# Designing a minibinder against a bacterial conjugal transfer protein

The target is a bacterial conjugal transfer protein: MPVHLPPDLNQTRAVCIEAASARYQVPAALIRAVIRQENGCGKRGATNKNGTTDLGCMQINSSHLPWLRGYGITATLVQNDDCLNIQLGAYLLRRSLDAGPDFWRGVGGYNSGTYSAKKEAVNKHYRMQVWDHLVNIWQGR

The starting minibinder is: MELTPFEKVVKKVKKALAKNPKIKRAEIILILWFLRSTADNDDVSEEKKAKIAKMILKKVKKQ

Predicted complex (target, then binder):
């Protein structure tokens, strides 16, 4: 078992998670579970098959960079500013929850995008992993 | 209609929350949200749902 704290228990990130939870009406525990699942704080993810990358704590996809640049938000900032990253991730998670056919398929949609029957298997894989993180969080782990 | 084992435990959790003045409103909201999300998770067996609810009940009573 790793001896390091889970990435969501960092003091600065914990404050940012509560703020993002309040702003976007996403349960803080769900944000924490997604951060654990993505495990990307301070990192640039591997290049996806479509040439995009995923950035920072909540693995914000680089396809969002064009519109973020309109607000002066750079890729480096998204990768390394945990609070900005968590705000952006909570916003995107809120949209995914609203777009899904139900709550849990909305959670899976954070990973796999717009739900369709063809995406059920990949959606299920992601939402079950997030569920496992939620259980761990409630167990104090 | 008969309550499932999960639903029976959820009723106990709600009673325990009402009795415990030390549990803050924000925590009550998160507990109820988590129980609802568990109920709505069709990937989780009824047996495991009941185990999760029992875990929550223990935490609420211990606090």
């Amino acid at each position: 078992m790793p001896v390091h704290l889970p990435p969501d228990l960092n003091q600065t990130r914990a404050v940012c998670i509560e703020a993002a939870s309040a702003r976007y009406q996403v349960p803080a525990a769900l944000i924490r579970a997604v951060i654990r699942q993505e495990n990307g704080c301070g990192k640039r993810g591997a290049t996806n098959k479509n040439g995009t990358t995923d950035l920072g704590c909540m693995q914000i996809n680089s396809s969002h960079l064009p519109w973020l640049r309109g607000y002066g938000i750079t890729a480096t900032l998204v990768q390394n500013d945990d609070c900005l990253n968590i705000q952006l991730g909570a916003y995107l998670l809120r949209r995914s929850l609203d777009a899904g056919p139900d709550f849990w398929r909305g959670v899976g949609g954070y990973n796999s995008g717009t739900y369709s029957a063809k995406k059920e298997a990949v959606n299920k894989h992601y939402r079950m992993q997030v569920w496992d993180h939620l259980v761990n969080i409630w167990q104090g782990r | 209609m008969e309550l499932t084992p999960f639903e029976k435990v959820v009723k106990k959790v709600k009673k325990a929350l009402a009795k415990n003045p030390k549990i803050k409103r924000a925590e009550i909201i998160l507990i109820l949200w988590f129980l609802r999300s568990t109920a709505d998770n069709d990937d989780v067996s009824e047996e495991k749902k009941a185990k999760i609810a029992k875990m929550i009940l223990k935490k609420v009573k211990k606090q």

Every structure and every effect on binding here is a computational prediction, not a measurement.

1. Does V44L improve recognition of the target? The binder's V44 sits in a loop and rests against target W131. No, predicted recognition is about the same. Leucine meets the same tryptophan, so its extra carbon seems to add little, and the starting sequence remains the working design.

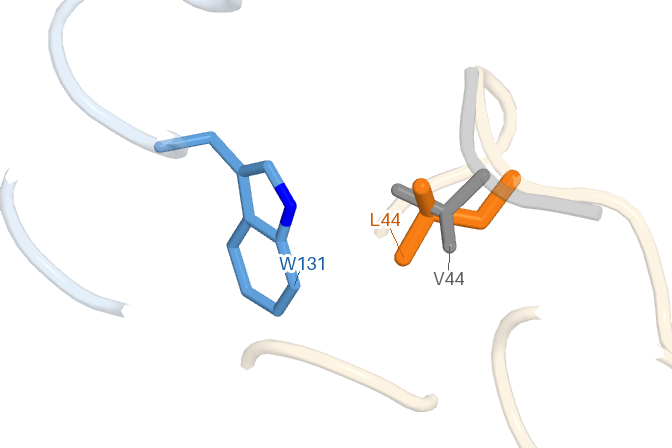
V44L beside target W131, with the old side chain in gray, the new one in orange and the target in blue. Dashes in these pictures mark polar contacts in a single prediction; the text follows the consensus of the predictions, so the two can differ.

2. Does N41W compromise binding? The binder's loop residue N41 lies against target W104. Yes, predicted binding is far worse. The variant has no reliable pose, which leaves the cause uncertain, though tryptophan may be too bulky for this spot. N41 stays.

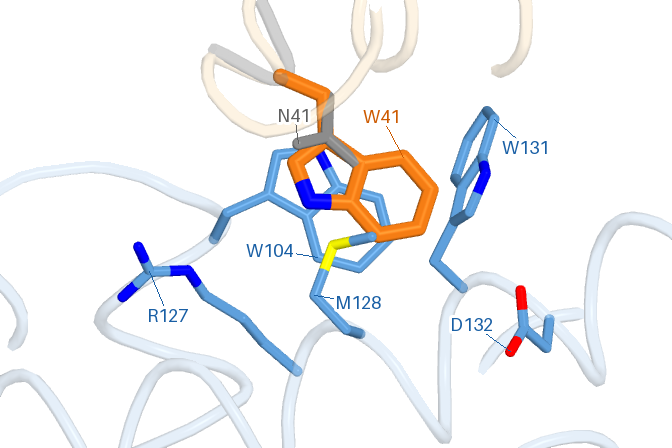
N41W laid onto the earlier design's pose, with target W104, R127, M128, W131 and D132.

3. How does I31W/M55F compare with the working design in affinity? Binder I31 in helix 2 and M55 in helix 3 both touch target W138, and the methionine also reaches target Q139. The variant is predicted to fall far short and is dropped. It cannot be placed on the target with confidence. Added rings might crowd W138, but neither change can be blamed alone.

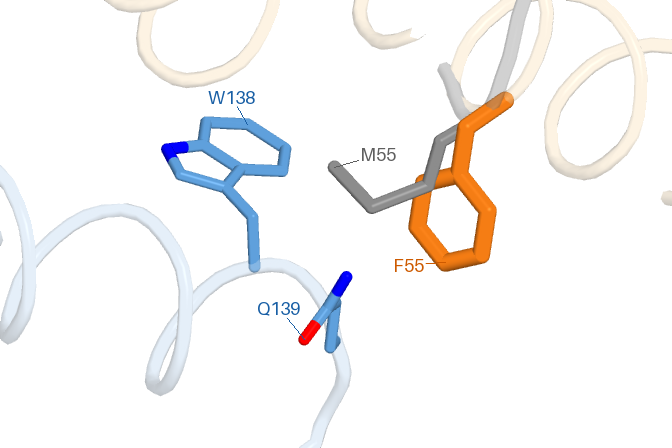
M55F with target W138 and Q139.

4. What would you expect from S37A/K48R? Binder S37 in helix 2 lies against target W104 and makes a backbone hydrogen bond to it, while binder K48 in helix 3 has no lasting contact. Expect much stronger binding, making this the new working design. A37 keeps the hydrogen bond without the packing, and R48 grazes target V135, which binder I52 no longer touches. These contacts hardly explain the gain. Alanine may steady the helix, but the two changes are not tested separately.

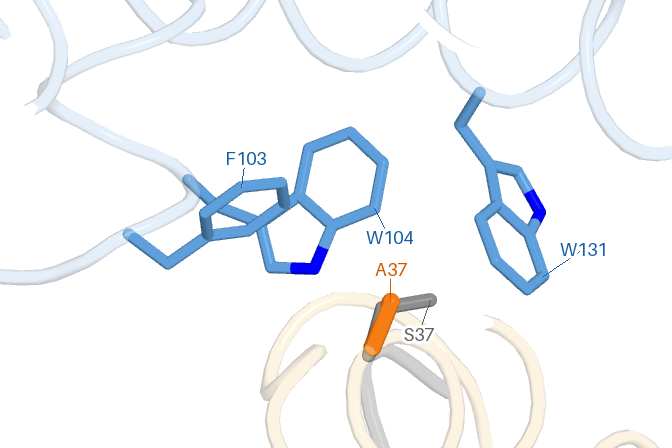
S37A with target F103, W104 and W131.

5. Does A37Y/T38V improve recognition? In binder helix 2, A37 holds the backbone bond to target W104, and T38 touches target W131. No, predicted recognition worsens sharply, and neither change is kept. No dependable pose emerges. Tyrosine may not fit where alanine does, though losing the threonine hydroxyl could also matter.

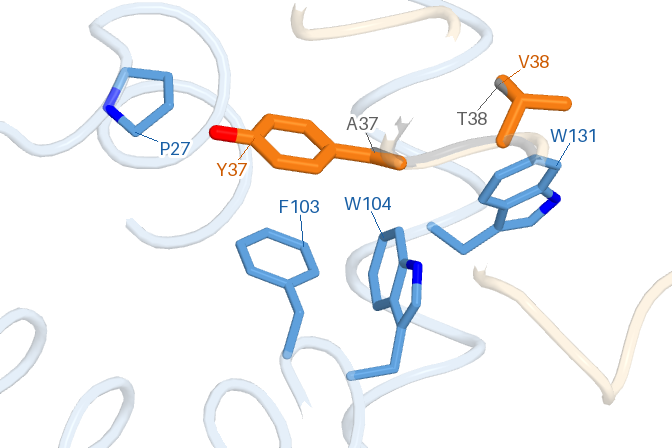
A37Y/T38V with target P27, F103, W104 and W131.

6. Does T38P/N41Q compromise binding? Binder T38 and N41 rest on target W131 and W104, respectively. Yes, modelled binding suffers badly, so the pair is discarded. P38 still meets target W131, but Q41 only brushes target K124 and R127. The pose shifts, taking binder W33 away from target P27, L30 and L134. Proline may distort helix 2, although the glutamine could share the blame.

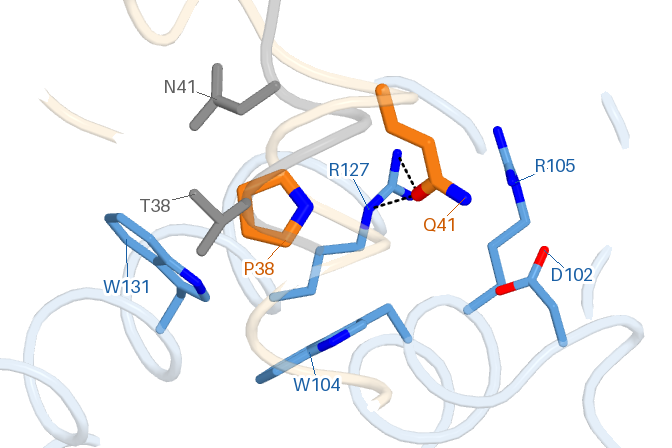
T38P/N41Q with the old binder laid onto the new pose, beside target D102, W104, R105, R127 and W131.

7. How does I31V/D40N compare in affinity? In binder helix 2, I31 leans on target W138, and D40 only skims target W104. It closely matches the working design in predicted affinity and is not adopted. Both contacts persist, and binder K59 now lies against target W138. A slightly smaller side chain and a lost charge appear tolerable together.

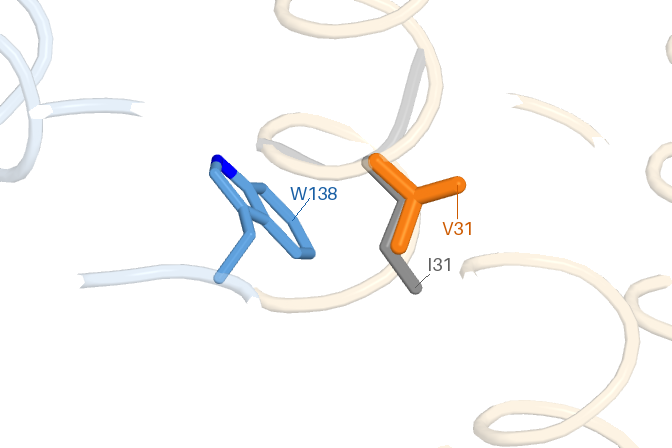
I31V with target W138.

8. What would you expect from I29K? Binder I29, in helix 2, makes no consistent contact with the target. Expect roughly unchanged binding, so I29 stays. Binder F34 picks up target V135, but the lysine itself finds no partner, which probably explains the indifference.

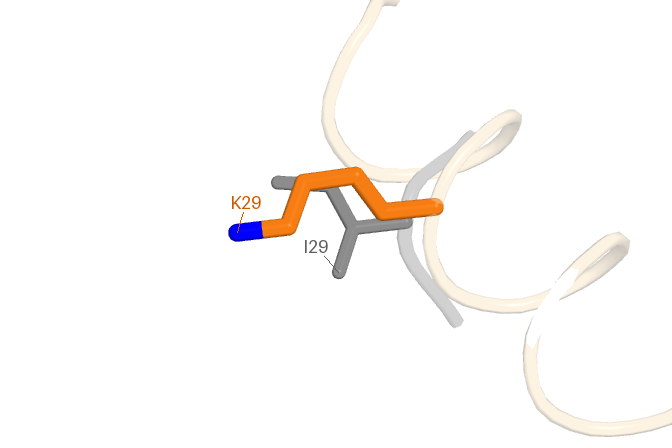
I29K, with no target residue close enough to draw.

9. Does L30E improve recognition? The binder's L30, in helix 2, sits against target W138. Yes, predicted recognition improves, and E30 joins the working design. Glutamate still touches W138, while binder M55 loses target Q139. The contacts give no clear reason. Perhaps glutamate's carbon stem preserves the packing while its charged tip suits a partly exposed edge.

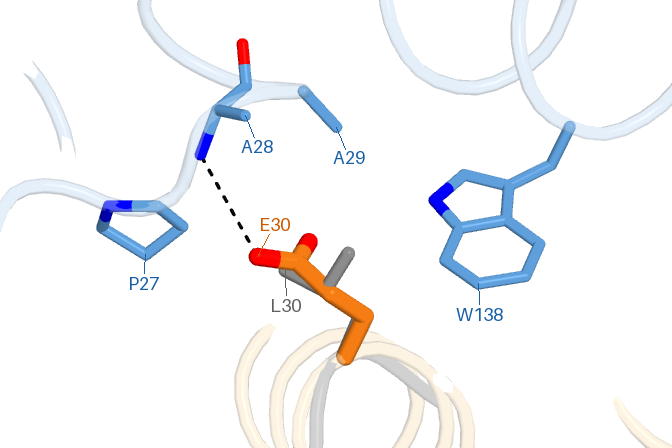
L30E with target P27, A28, A29 and W138.

10. Does E7Q compromise binding? Binder E7 lies in helix 1 and has no regular partner on the target. No, predicted binding matches the working design, which keeps E7. Glutamine makes no stable contact either, so this charge seems unimportant to the interface.

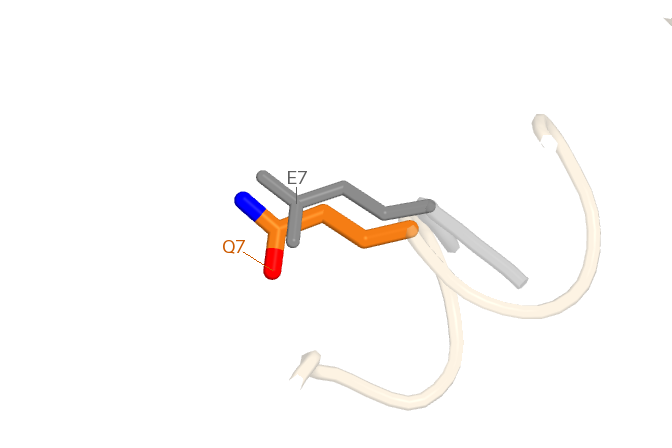
E7Q, with no target residue near enough to show.

11. How does D42E compare in affinity? In the working design, the binder's loop residue D42 has no steady hold on the target. Predicted affinity is about level, and the change is left out. The longer glutamate forms salt bridges with target R105 and R127 but also approaches target E120, so repulsion may offset the attraction.

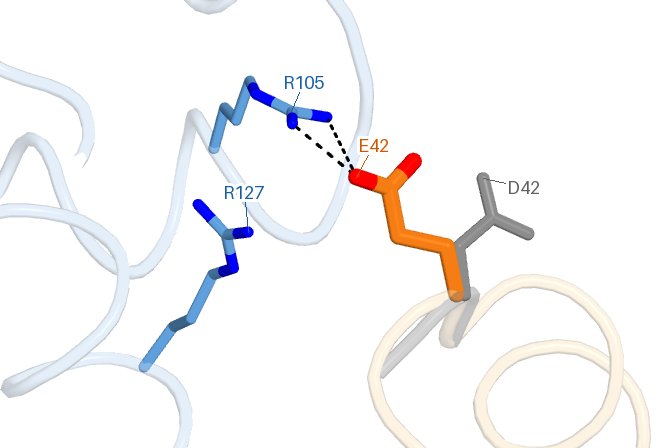
D42E with target R105 and R127.

12. What would you expect from M55S? Binder M55 reaches from helix 3 to target W138. Expect weaker binding, so methionine stays. Serine makes no lasting contact, and binder I56 also loses W138, although binder F34 gains target V135. Serine is probably too short to help cover the tryptophan ring.

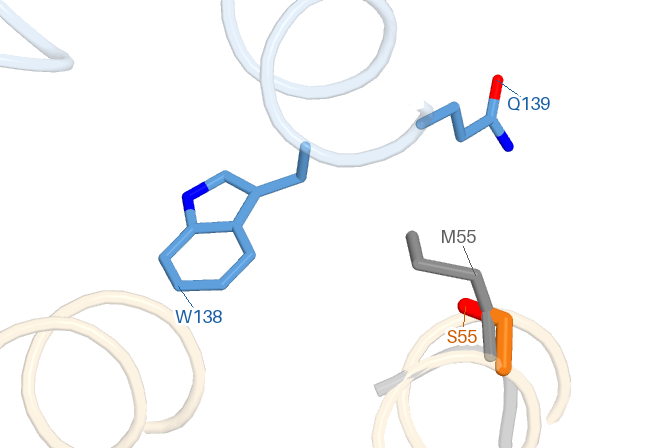
M55S with target W138 and Q139.

13. Does M55N improve recognition? It replaces the same binder methionine that lies against target W138. No, predicted recognition worsens, and M55 is retained. Asparagine merely grazes target Q139, while binder F34 again gains target V135. Together with the serine result, this suggests that the position needs a long, nonpolar side chain.

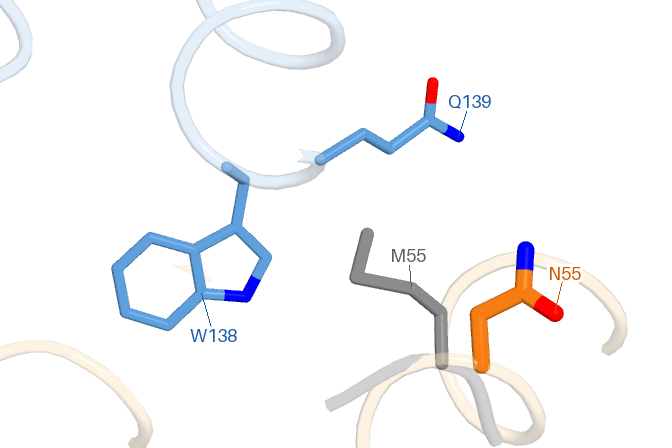
M55N with target W138 and Q139.

14. Does E30L/N41M compromise binding? Binder E30 touches target W138, and binder N41 touches target W104. Yes, predicted binding is much weaker, and both changes are rejected. L30 keeps W138, and M41 spreads across target W104, R127, M128 and W131. Other contacts form with target V135 and Q139, while binder I56 loses W138. Undoing the earlier gain at position 30 likely explains part of the drop, and methionine may add a cost despite its extra contacts.

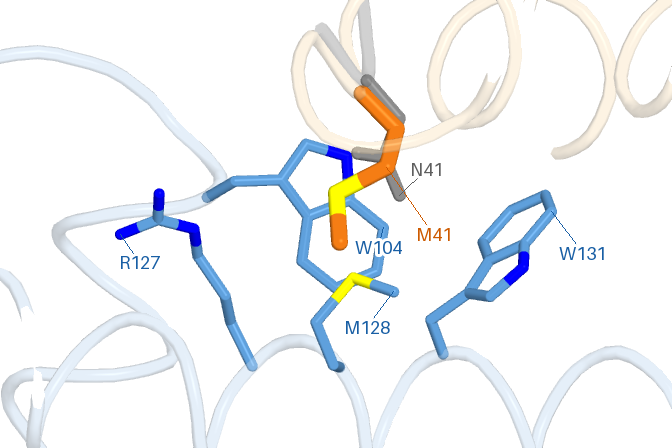
N41M with target W104, R127, M128 and W131.

15. How does F34L/D43L compare in affinity? Binder F34 in helix 2 nestles among target W131, L134 and W138. In the binder's loop, D43 touches target K124 and M128 and forms salt bridges with target K124 and R127. Predicted affinity falls far short, so the variant is set aside. L34 loses W131, and L43 stays in contact but cannot form salt bridges. Binder D42 now pairs with target R127, and binder E30 leaves W138. Losing the ring, the charge or both could be responsible.

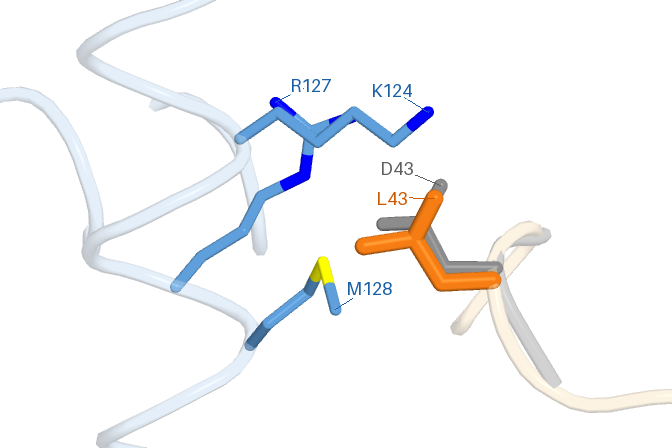
D43L with target K124, R127 and M128.

16. What would you expect from D43F alone? Binder D43 pairs its negative charge with target K124 and R127. Expect much weaker binding, so D43 stays. Phenylalanine lies against target W104, R127, M128 and W131, and the pose shifts, with binder F34 displacing binder W33 at target P27 and L30. As with the leucine variant, nonpolar contact seems a poor substitute for the salt bridges.

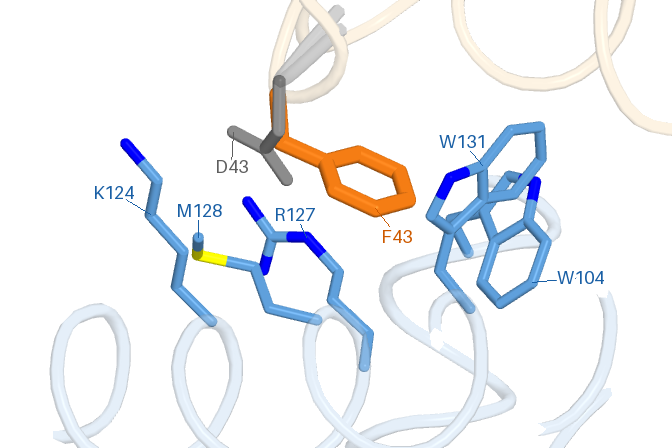
D43F with target W104, K124, R127, M128 and W131.

17. Does W33A improve recognition? Binder W33, in helix 2, touches target P27, L30, F103 and L134. Yes, predicted recognition improves, and the change is kept. Alanine retains only P27, but binder E30 now settles against target P27 and A28 and hydrogen-bonds to the backbone of target A29. Removing the large ring may let this part of the helix sit closer.

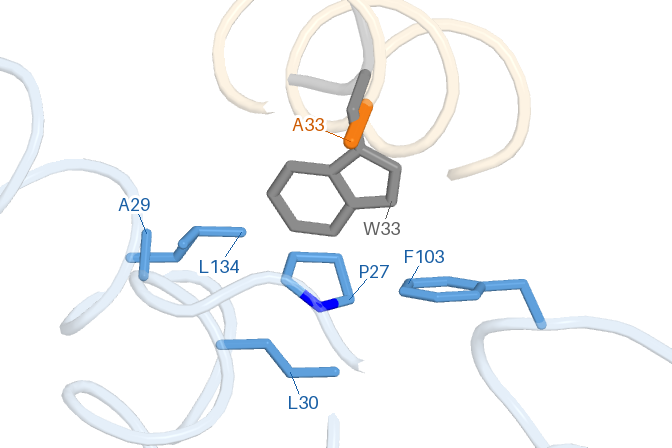
W33A with target P27, A29, L30, F103 and L134.

The best design overall carries L30E/W33A/S37A/K48R. Its interface is confidently modelled, and it is predicted to bind far better than the start.

Its sequence is: MELTPFEKVVKKVKKALAKNPKIKRAEIIEILAFLRATADNDDVSEERKAKIAKMILKKVKKQ

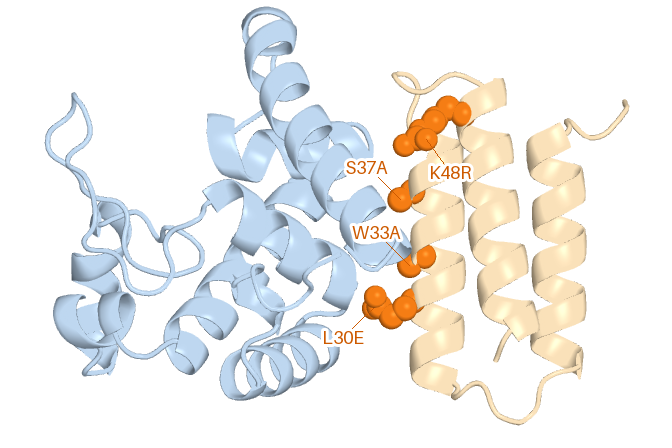
The final complex, with the target in pale blue, the binder in pale orange and the side chains that differ from the start as orange spheres.

## What this target wants from a binder

The predictions favor nonpolar cover for the target's W131 and W138. Binder F34 spans both, although its ring is never replaced on its own. Binder T38, V44 and I52 add to the contact with W131, while binder I31, M55 and I56 gather around W138. Methionine is the best residue tried at position 55. Short polar replacements weaken predicted binding, and placing aromatic rings at both 31 and 55 is strongly disfavored.

Along binder helix 2, the predictions favor glutamate at 30, where it touches target W138 and hydrogen-bonds to the backbone of target A28 and A29. They also favor a small alanine at 33, against target P27. Alanine at 37, beside target F103 and W104, is favored in combination with arginine at 48. Variants carrying tyrosine at 37 or proline at 38 fare poorly, though each includes a second change.

In the binder's loop, the predictions favor staying polar, with N41 against target W104, D42 near target R105 and D43 paired with target K124 and R127. Every variant that replaces N41 or D43 is predicted to bind far worse, so large nonpolar side chains are best avoided there, even when they touch more of the target.